# Reading an antibody interface with a Morella rubra Bet v I family protein

The starting design is an antibody Fv directed at the Bet v I/Major latex protein domain-containing protein from Morella rubra.

Starting design: VH: QVQLQESGAELVRPGASVKLSCKASGYTSTDDNANWVKQRPGQGLEWIGNIFTYDDDTNYNQKFKDKATLTVDKSSNTAYIQLSSPTSEDSAVYYCTRHNDGLTYWGQGTTLTVSA VL: DIQLTQSPALMSASPGEKVTMTCSASSSLFFLYWYQQKPRSSPKPWIYLTSNLASGVPARFSGSGSGTSYSLTISSMEAEDAATYYCQQASDSPLTFGGGTKLELK

Target: MAQLGKLQLKVAIKSPADKFFGFFKNNMTRFVQIFPEYFKSVEILGGGVEIEEGSVVSSRSTPMTAKAKFGDVDSESRSMTFTVIDGDILKLYKTFKANLQVTGSGYANWVIEYEKVNDSAPDPEIYKDMSAKVSKGVDAYLTGA

The predicted pose of the binder on its target:
Amino acid sequence: MAQLGKLQLKVAIKSPADKFFGFFKNNMTRFVQIFPEYFKSVEILGGGVEIEEGSVVSSRSTPMTAKAKFGDVDSESRSMTFTVIDGDILKLYKTFKANLQVTGSGYANWVIEYEKVNDSAPDPEIYKDMSAKVSKGVDAYLTGA
Amino acid sequence: QVQLQESGAELVRPGASVKLSCKASGYTSTDDNANWVKQRPGQGLEWIGNIFTYDDDTNYNQKFKDKATLTVDKSSNTAYIQLSSPTSEDSAVYYCTRHNDGLTYWGQGTTLTVSA
Amino acid sequence: DIQLTQSPALMSASPGEKVTMTCSASSSLFFLYWYQQKPRSSPKPWIYLTSNLASGVPARFSGSGSGTSYSLTISSMEAEDAATYYCQQASDSPLTFGGGTKLELK
């Protein structure tokens, strides 16, 4: 009970909301090129190109691996939910999920919900910071010259 | 094959507003990011700003905010830069670029000369 | 504004020599672009996203780096590599370019 938590952040973006959301939906494998310090590999399991409801994405990153199942994928509201189903992150958290919503007003809104395995597990601030950096890096990629 | 065709060289008097154009052709997507870059003779490159053709959203280098106005005509797929009150400091080659999915296409450059 | 400092501003290399030039940023970047420019020509995309060669760029070129320190390397200099090379960041607005490294054939 006391180990349940929620982190939120709002990141201003300069790129069009539909293009920003579309990057996460269509181009997540590019994370390896944009964020080589965070991501060593990103793969959509089952060989798809596009993230859809139920897609599973496997990533190998420093310091950990993760598999995330995608749900509530909705291009009209520019929203998707990442639920971690496997990986080193689950050594610290029984549950871990993130929601991204990209508003027409130019914001990437992240909500991270988690349950710690015990009171010794830290609040997942590193993943909130990672979400902020990922948002800014995707925006930089889309606004590059 | 994508091509960017910039308008021809311009010679203008100080203070006479000028508008340069950059037409894209051979593009399979209309959603791109049009940028303008300035290069004075023998000098480096300066980013002026960009405009997204999707929603006309613009971002300016603050140095050029009062000098340049970026617009786009979606029906002709043409990006424009208007330079207000040009001075000799505005004499340069102006490049347009189109950036999409890691690929950047450059126009040939437009030479602007502002007479003394 | 993120300042990019290229070093050296001017360098020479003989055919076959290894060439390394650097681009240092005043703040940490996500990635770096490199452009090649020859006299009277527009800049050409050369390296994108730090380490990826643009189409048509010879395999003797490579890019590397992270954070605030990046480099472009030519494993074996060729005459056609003589040009000015610019780095560019897109991590923060305004987008900025380095001052250039002019590479001459010795």
């Amino acid at each position: 009970m006391a180990q349940l938590g929620k982190l939120q952040l709002k990141v201003a973006i300069k790129s069009p909301a539909d293009k920003f959301f579309g990057f996460f939906k269509n181009n997540m494998t590019r994370f390896v090129q944009i964020f080589p310090e965070y991501f060593k590999s990103v793969e959509i399991l089952g060989g798809g190109v596009e993230i859809e409801e139920g897609s599973v994405v496997s990533s190998r990153s420093t310091p950990m691996t993760a598999k995330a199942k995608f749900g509530d994928v909705d291009s009209e509201s520019r929203s998707m939910t990442f639920t971690v189903i496997d990986g080193d992150i689950l050594k610290l958290y029984k549950t871990f999920k993130a929601n991204l919503q990209v508003t027409g007003s130019g914001y990437a809104n992240w909500v991270i919900e988690y349950e710690k395995v015990n009171d010794s597990a830290p609040d997942p601030e590193i993943y909130k910071d990672m979400s902020a950096k990922v948002s800014k890096g995707v925006d930089a990629y889309l606004t590059g010259a | 094959q994508v091509q960017l065709q910039e308008s021809g060289a311009e010679l203008v008097r100080p203070g006479a507003s000028v508008k340069l154009s950059c037409k894209a052709s051979g593009y399979t997507s209309t959603d791109d990011n049009a940028n303008w870059v300035k290069q004075r003779p023998g000098q480096g490159l300066e980013w002026i700003g960009n405009i997204f053709t999707y929603d006309d959203d613009t971002n300016y280098n603050q140095k050029f905010k009062d000098k340049a106005t970026l617009t786009v005509d979606k029906s002709s797929n043409t990006a424009y830069i208007q330079l207000s009150s040009p001075t000799s400091e505005d004499s340069a080659v102006y490049y347009c670029t189109r950036h999409n999915d890691g690929l950047t296409y450059w126009g040939q450059g437009t030479t602007l000369t502002v007479s003394a | 504004d993120i300042q990019l400092t290229q070093s050296p501003a001017l360098m020479s290399a003989s055919p076959g020599e290894k060439v390394t030039m650097t681009c240092s940023a005043s703040s940490s970047l996500f990635f770096l672009y490199w452009y090649q420019q020859k006299p009277r020509s527009s800049p050409k995309p050369w390296i994108y996203l730090t380490s990826n060669l643009a189409s048509g760029v010879p395999a003797r070129f490579s890019g590397s780096g992270s954070g605030t320190s990046y480099s472009l390397t030519i494993s074996s200099m060729e005459a056609e590599d003589a040009a000015t090379y610019y780095c560019q960041q897109a991590s923060d607005s305004p987008l900025t370019f380095g001052g250039g490294t002019k590479l001459e054939l010795k």

All structures and outcomes here are computed, so each statement about binding is a prediction from a modelled interface, not a measurement. Numbering is sequential along each chain; antibody residues are marked VH or VL, and unmarked residues belong to the target.

The Fv sits over the target's last helix and the short tail ending at Ala145. VH Asn33 and CDR-H3 hydrogen-bond to the stretch from Tyr141 to Ala145, while CDR-H2 reaches the loop around Pro16. VL Phe30 and VL Phe31 rest against the last helix and neighbouring Ile34 and Phe35. Each variant is compared with the parent sequence, the best design up to that point.

## VL Phe31→Leu

What happens when leucine replaces this CDR-L1 ring?

Prediction: VL Phe31→Leu ranks about the same, and the parent sequence stays. Leucine keeps the packing against Ala140 and Tyr141 but loses Ile34, while CDR-H2 contacts rearrange toward Lys14. A smaller hydrophobic side chain appears adequate for this patch.

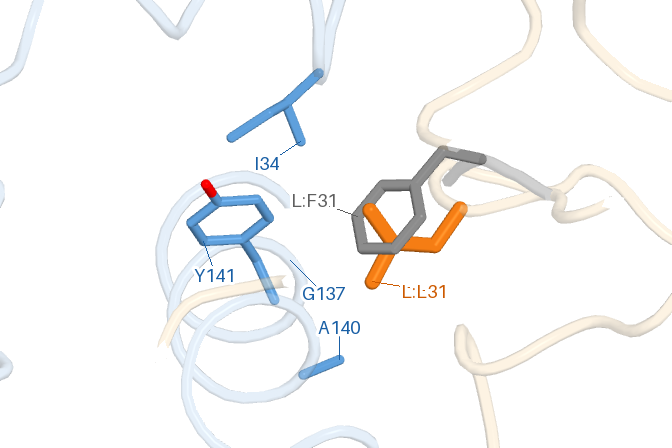
VL Phe31→Leu beside Ile34, Ala140 and Tyr141, with the old side chain gray, the new one orange and target residues blue. Dashes in these pictures mark polar contacts in a single prediction; the text counts only contacts that most of the models share.

## VH Thr104→Asp and VL Leu32→Ile

How does a new CDR-H3 charge fare alongside a conservative CDR-L1 swap?

Prediction: VH Thr104→Asp with VL Leu32→Ile ranks far worse and is dropped. VH Thr104 packs against Ala145 and hydrogen-bonds to its backbone, whereas VL Leu32 has no consistent target contact. The variant cannot be placed reliably. Aspartate might repel the target's terminal carboxylate, but neither mutation is tested alone.

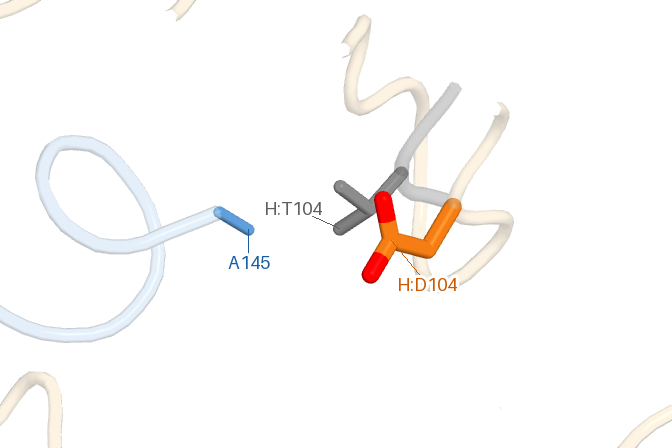
VH Thr104→Asp next to Ala145.

## VH Asp31→Phe and VL Phe31→Asn

What follows when CDR-H1 gains a ring and CDR-L1 gives one up?

Prediction: With VH Asp31→Phe and VL Phe31→Asn, predicted affinity is far lower, and no dependable pose emerges. VH Asp31 only grazes Lys19, but VL Phe31 covers Ile34, Ala140 and Tyr141. Polar asparagine plausibly suits that patch less than leucine does, although the VH mutation may contribute. Neither is kept.

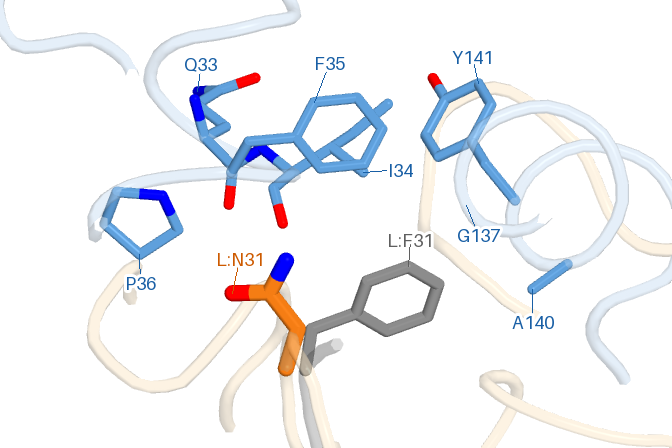
VL Phe31→Asn, overlaid on the parent sequence's pose, near Ile34, Ala140 and Tyr141.

## VL Ala90→Lys

What does a long, basic side chain do in CDR-L3?

Prediction: VL Ala90→Lys ranks better and enters the parent sequence. Alanine scarcely reaches Ala140 and Gly144; lysine lies against Gly144 and hydrogen-bonds to its backbone. The pose also shifts, adding salt bridges from VH Asp57 to Lys14 and VH Asp101 to Lys19, while VH Phe52 leaves Ser15 and Pro16. The gain may reflect both longer reach and this repositioning.

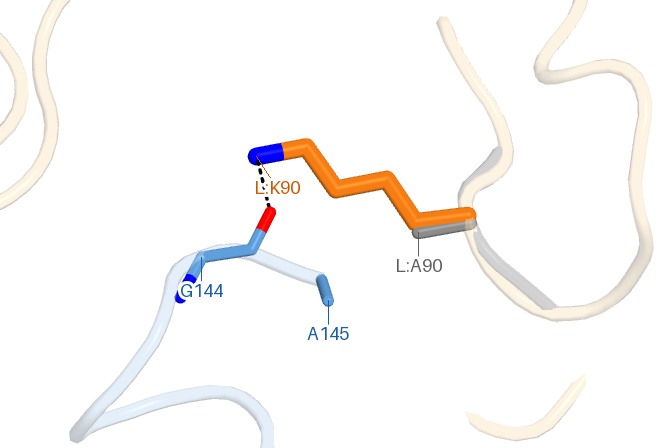
VL Ala90→Lys near Gly144 and Ala145, with the earlier binder overlaid on the new pose.

## VH Phe52→Tyr and VL Leu49→Ile

How much do an added hydroxyl and a relocated branch matter?

Prediction: VH Phe52→Tyr and VL Leu49→Ile give far higher predicted affinity, and both carry forward. VH Phe52 packs against Lys14, Thr143 and Ala145; tyrosine retains Lys14 and hydrogen-bonds to the Ala145 backbone. VL Ile49 keeps leucine's contact with Tyr141 and adds Gln33. Either change could help, and this pair alone cannot separate them.

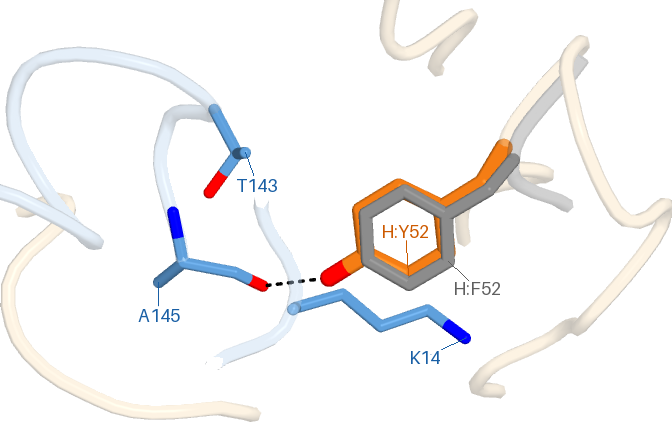
VH Phe52→Tyr among Lys14, Thr143 and Ala145.

## VH Asp31→Trp and VH Asn33→Gln

What comes of enlarging two CDR-H1 side chains?

Prediction: VH Asp31→Trp plus VH Asn33→Gln ranks far worse, so the parent sequence stands. Tryptophan loses aspartate's contact with Pro16 and finds no stable replacement. Glutamine preserves the hydrogen bond to the Thr143 backbone, but VH His99 loses its bond to Gly144 and VL Lys90 its packing there. The added bulk may disturb how the tail sits.

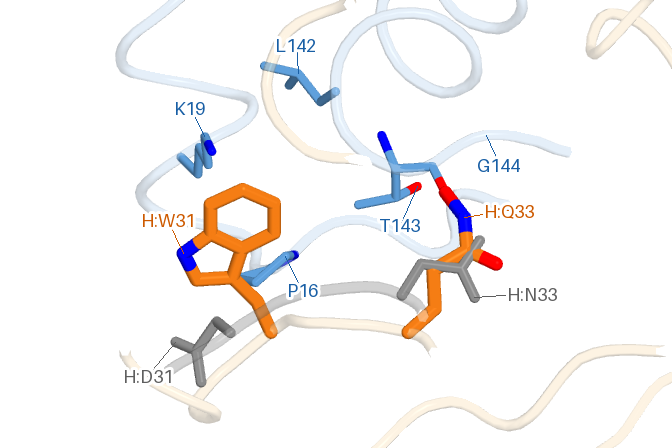
VH Asp31→Trp and VH Asn33→Gln with Pro16, Lys19, Thr143 and Gly144.

## VL Phe30→Leu

Can leucine stand in for this CDR-L1 phenylalanine?

Prediction: Predicted affinity is far lower for VL Phe30→Leu, which is discarded. The ring contacts Phe35, Lys136 and Gly137, whereas leucine touches Lys133 and Lys136. Neighbouring VL Phe31 also loses Tyr141. A broad aromatic face may be needed to span the gap between Phe35 and the helix.

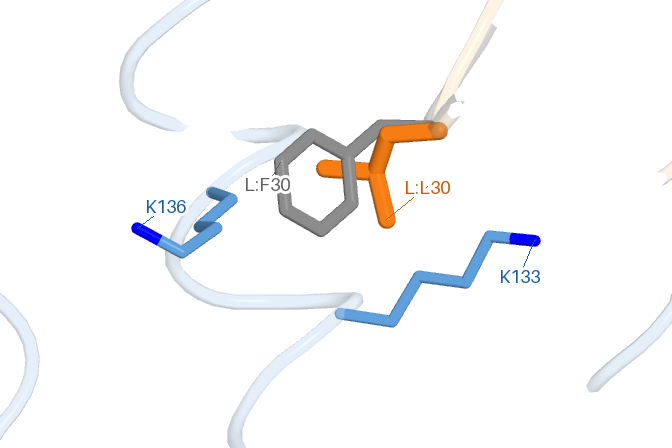
VL Phe30→Leu beside Lys133 and Lys136, with the earlier binder superposed on the new pose.

## VH Gly102→Pro

How does CDR-H3 respond to a stiffer backbone?

Prediction: VH Gly102→Pro ranks far worse, and glycine stays. Its main chain hydrogen-bonds to that of Tyr141, while the proline variant has no trustworthy placement. Proline lacks an amide hydrogen and restricts backbone angles, either of which could disrupt this close approach.

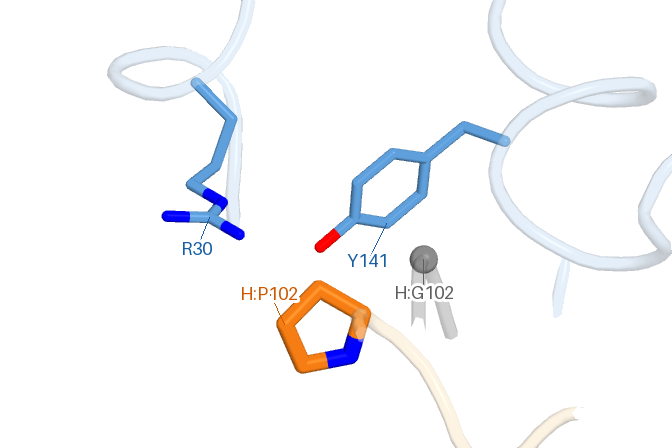
VH Gly102→Pro, overlaid on the parent sequence's pose, near Arg30 and Tyr141.

## VH Asp55→Asn and VL Phe31→His

What results from pairing a neutral amide with a more polar ring?

Prediction: Together, VH Asp55→Asn and VL Phe31→His rank far worse and are set aside. The pose is uncertain, so only the old contacts offer clues. Asparagine cannot reproduce the salt bridge from VH Asp55 to Lys14, and histidine probably suits Ile34, Ala140 and Tyr141 less well than phenylalanine. Either could be responsible.

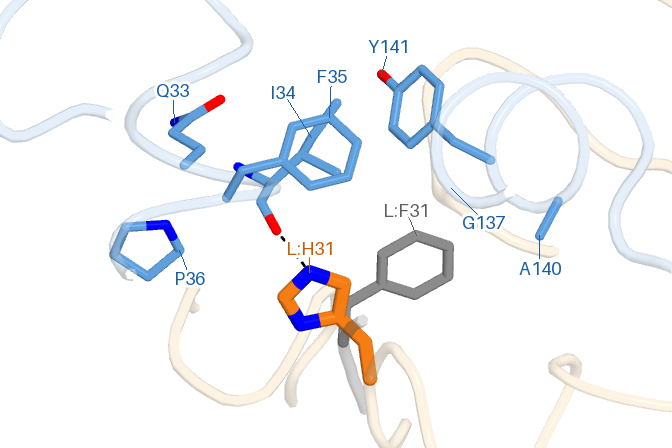
VL Phe31→His near Ile34, Phe35, Ala140 and Tyr141.

## VH Tyr54→Trp and VL Asp92→Phe

What does more aromatic surface do in CDR-H2 and CDR-L3?

Prediction: Predicted affinity is higher with VH Tyr54→Trp and VL Asp92→Phe, and both join the parent sequence. Tryptophan keeps tyrosine's hydrogen bond to the Lys14 backbone and its Pro16 contact, adding packing against Lys14 and Thr143. VL position 92 merely brushes Ala145 before and after. The contacts point toward the larger VH ring, though its effect is not isolated.

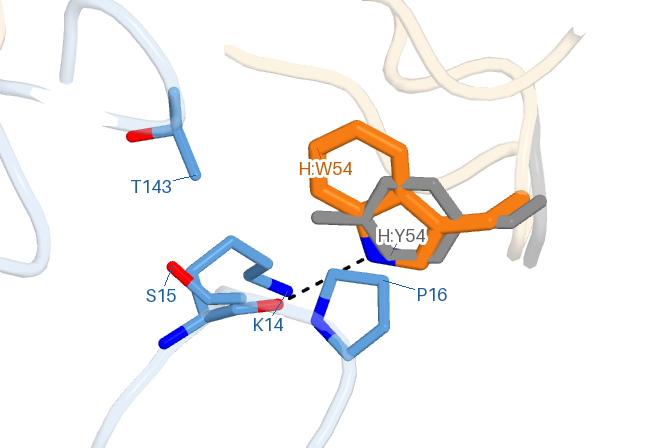
VH Tyr54→Trp with Lys14, Ser15, Pro16 and Thr143.

## VH Asp101→Pro

What happens when proline replaces this CDR-H3 acid?

Prediction: VH Asp101→Pro ranks worse and is not retained. Aspartate forms a salt bridge with Lys19, and its backbone hydrogen-bonds to Tyr141 and Leu142. Proline only packs against the latter two. VH Asp31 picks up Lys19, but VH Tyr52 loses Ala145. The new contacts apparently do not repay the lost polar ones.

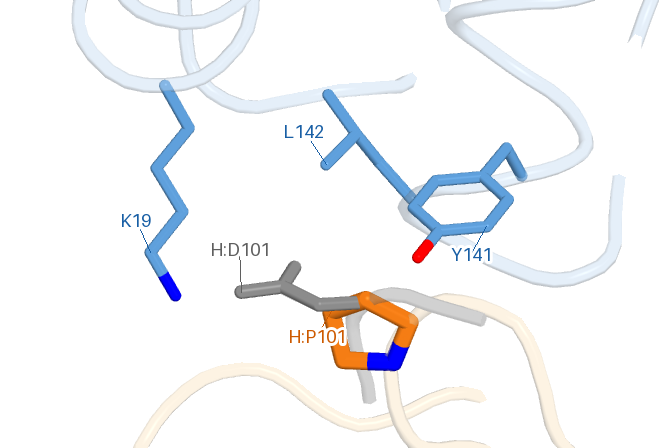
VH Asp101→Pro beside Lys19, Tyr141 and Leu142.

## VL Phe31→Ser and VL Leu95→Lys

How do a small polar residue and a charged one compare with two hydrophobic residues?

Prediction: VL Phe31→Ser with VL Leu95→Lys has far lower predicted affinity, leaving the parent sequence unchanged. No reliable binding geometry is found. Serine is probably too small and polar to cover Ile34, Ala140 and Tyr141, while lysine brings a charge to where VL Leu95 meets Ala145. Their separate costs are unknown.

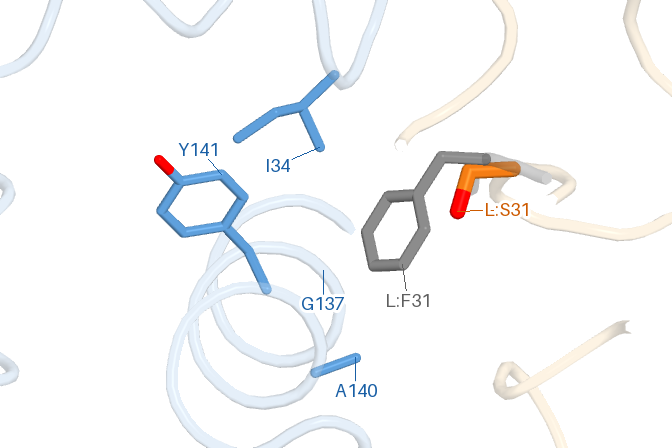
VL Phe31→Ser, overlaid on the parent sequence's pose, with Ile34, Gly137, Ala140 and Tyr141.

## VL Phe31→Tyr and VL Ile49→Leu

What if CDR-L1 gains a hydroxyl while CDR-L2 regains its original leucine?

Prediction: The combination of VL Phe31→Tyr and VL Ile49→Leu ranks far worse and is rejected. In a shifted pose, tyrosine meets Phe35 instead of Ile34, Ala140 and Tyr141. Leucine gives up Gln33 and Tyr141 and only skims Ile34, and VH Asp101 loses its bonds to Lys19 and Tyr141. Since VL Leu49 is compatible with the earlier poses, the hydroxyl is a plausible but unproven cause of the shift.

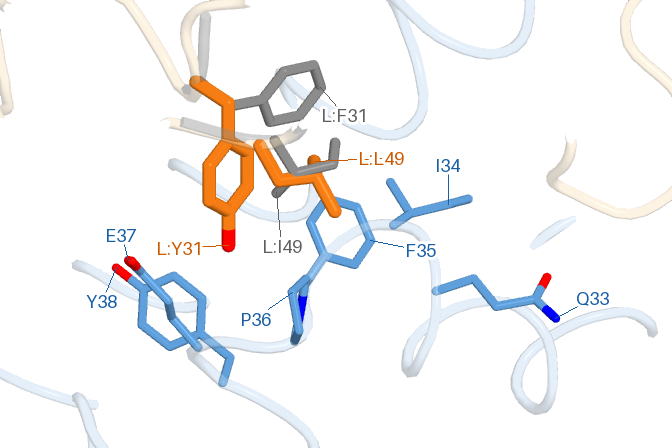
VL Phe31→Tyr and VL Ile49→Leu near Gln33, Ile34 and Phe35, with the earlier binder overlaid on the new pose.

## VH Tyr52→Phe

Does removing this CDR-H2 hydroxyl change the ranking?

Prediction: On its own, VH Tyr52→Phe ranks far worse, so tyrosine remains. Phenylalanine still packs against Lys14 and Ala145 but cannot hydrogen-bond to the Ala145 backbone. VL Asn52 also loses its bond to Gln33. This reversal isolates the hydroxyl and suggests that it contributes substantially to the earlier paired gain.

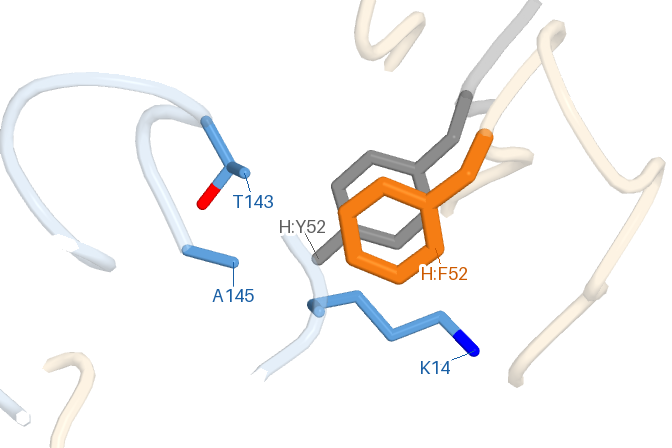
VH Tyr52→Phe beside Lys14, Thr143 and Ala145.

## VH Tyr52→Asn and VL Asn52→Leu

What is the effect of an amide in CDR-H2 and a leucine in CDR-L2?

Prediction: Predicted affinity is lower for VH Tyr52→Asn with VL Asn52→Leu, and neither is adopted. VH Asn52 loses Ala145 and hardly reaches Lys14, whose salt bridges to VH Asp55 and VH Asp57 disappear. VL Leu52 trades the Gln33 hydrogen bond for a faint touch on Arg30. VH Asn50 now bonds to the Ala145 backbone, which may soften the loss.

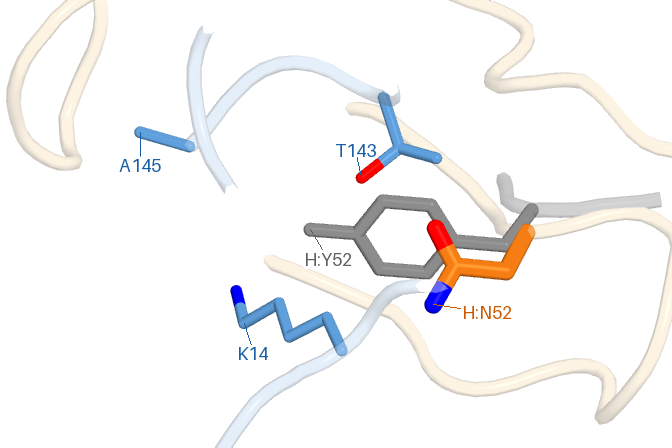
VH Tyr52→Asn with Lys14, Thr143 and Ala145.

## VH Asn33→Met

How does a flexible, nonpolar side chain perform at this CDR-H1 position?

Prediction: VH Asn33→Met ranks far worse and goes no further. Methionine rests against Gly144 but forfeits asparagine's hydrogen bond to the Thr143 backbone, and VH Tyr52 loses its packing on Ala145. A short polar group seems preferred, since the earlier paired variant with glutamine keeps the bond yet also fares poorly.

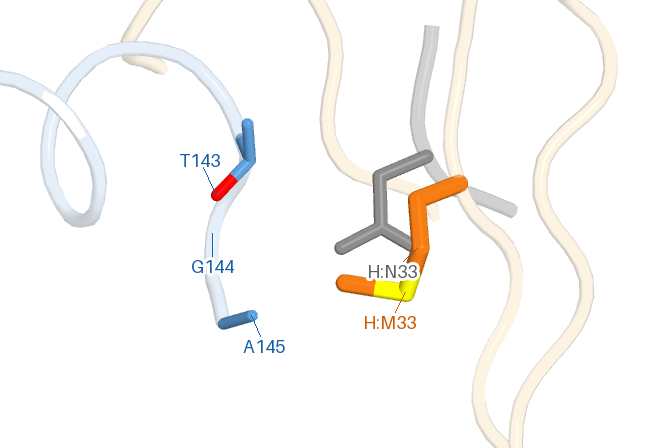
VH Asn33→Met near Thr143, Gly144 and Ala145.

## VH Asp31→Ser

What does a small, neutral residue do at the edge of the interface?

Prediction: VH Asp31→Ser leaves predicted affinity essentially unchanged, and the parent sequence is kept. Aspartate makes only glancing contact with Pro16 and Lys19. Serine packs against Lys19 and hydrogen-bonds to it through its own backbone. The contacts do not explain why these additions bring no gain.

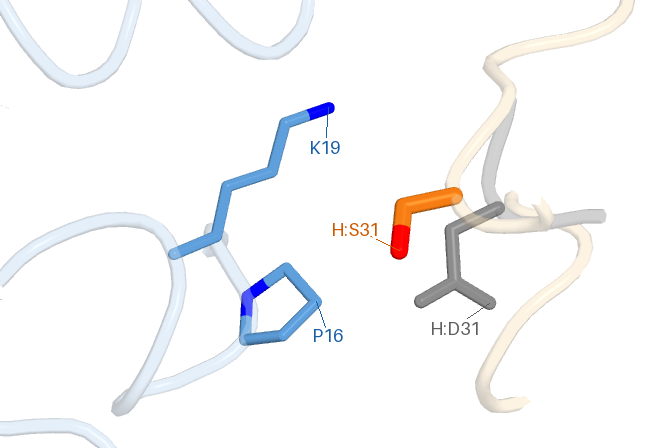
VH Asp31→Ser beside Pro16 and Lys19.

## What this target wants from a binder

The best design overall ranks far better than the start and has a confidently predicted interface. It carries VH Phe52→Tyr, VH Tyr54→Trp, VL Leu49→Ile, VL Ala90→Lys and VL Asp92→Phe.

Final design: VH: QVQLQESGAELVRPGASVKLSCKASGYTSTDDNANWVKQRPGQGLEWIGNIYTWDDDTNYNQKFKDKATLTVDKSSNTAYIQLSSPTSEDSAVYYCTRHNDGLTYWGQGTTLTVSA VL: DIQLTQSPALMSASPGEKVTMTCSASSSLFFLYWYQQKPRSSPKPWIYITSNLASGVPARFSGSGSGTSYSLTISSMEAEDAATYYCQQKSFSPLTFGGGTKLELK

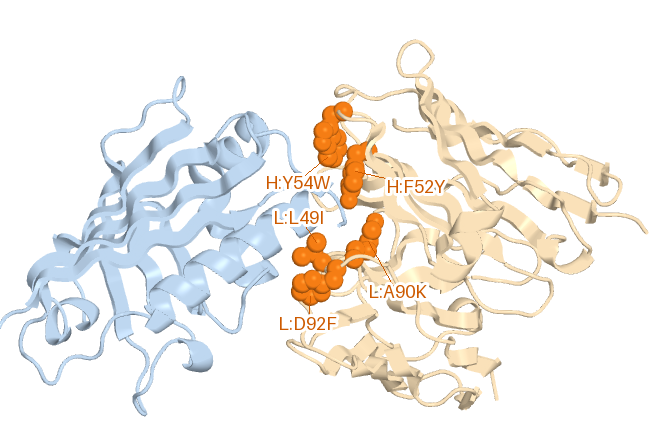
The whole final complex, with the target pale blue, the binder pale orange and side chains that differ from the start as orange spheres.

The predictions favor hydrogen bonds along the target's backbone from Tyr141 to Ala145. These come from a short amide at VH 33, a tyrosine hydroxyl at VH 52, and VH His99, VH Asp101 and VH Gly102. Lysine at VL 90 extends the reach to Gly144. Acids at VH 55, 57 and 101 pair with Lys14 and Lys19, and tryptophan at VH 54, favored as part of a pair, covers Pro16 and Thr143.

Against the helix, the predictions favor hydrophobic packing: phenylalanine at VL 30, phenylalanine or leucine at VL 31, and possibly isoleucine at VL 49. They disfavor proline at VH 101 or 102, leucine at VL 30, and removal of the hydrogen-bonding groups at VH 33 and 52. Paired mutations also argue, less decisively, against polar groups at VL 31, bulky rings at VH 31, and new charges at VH 104 or VL 95.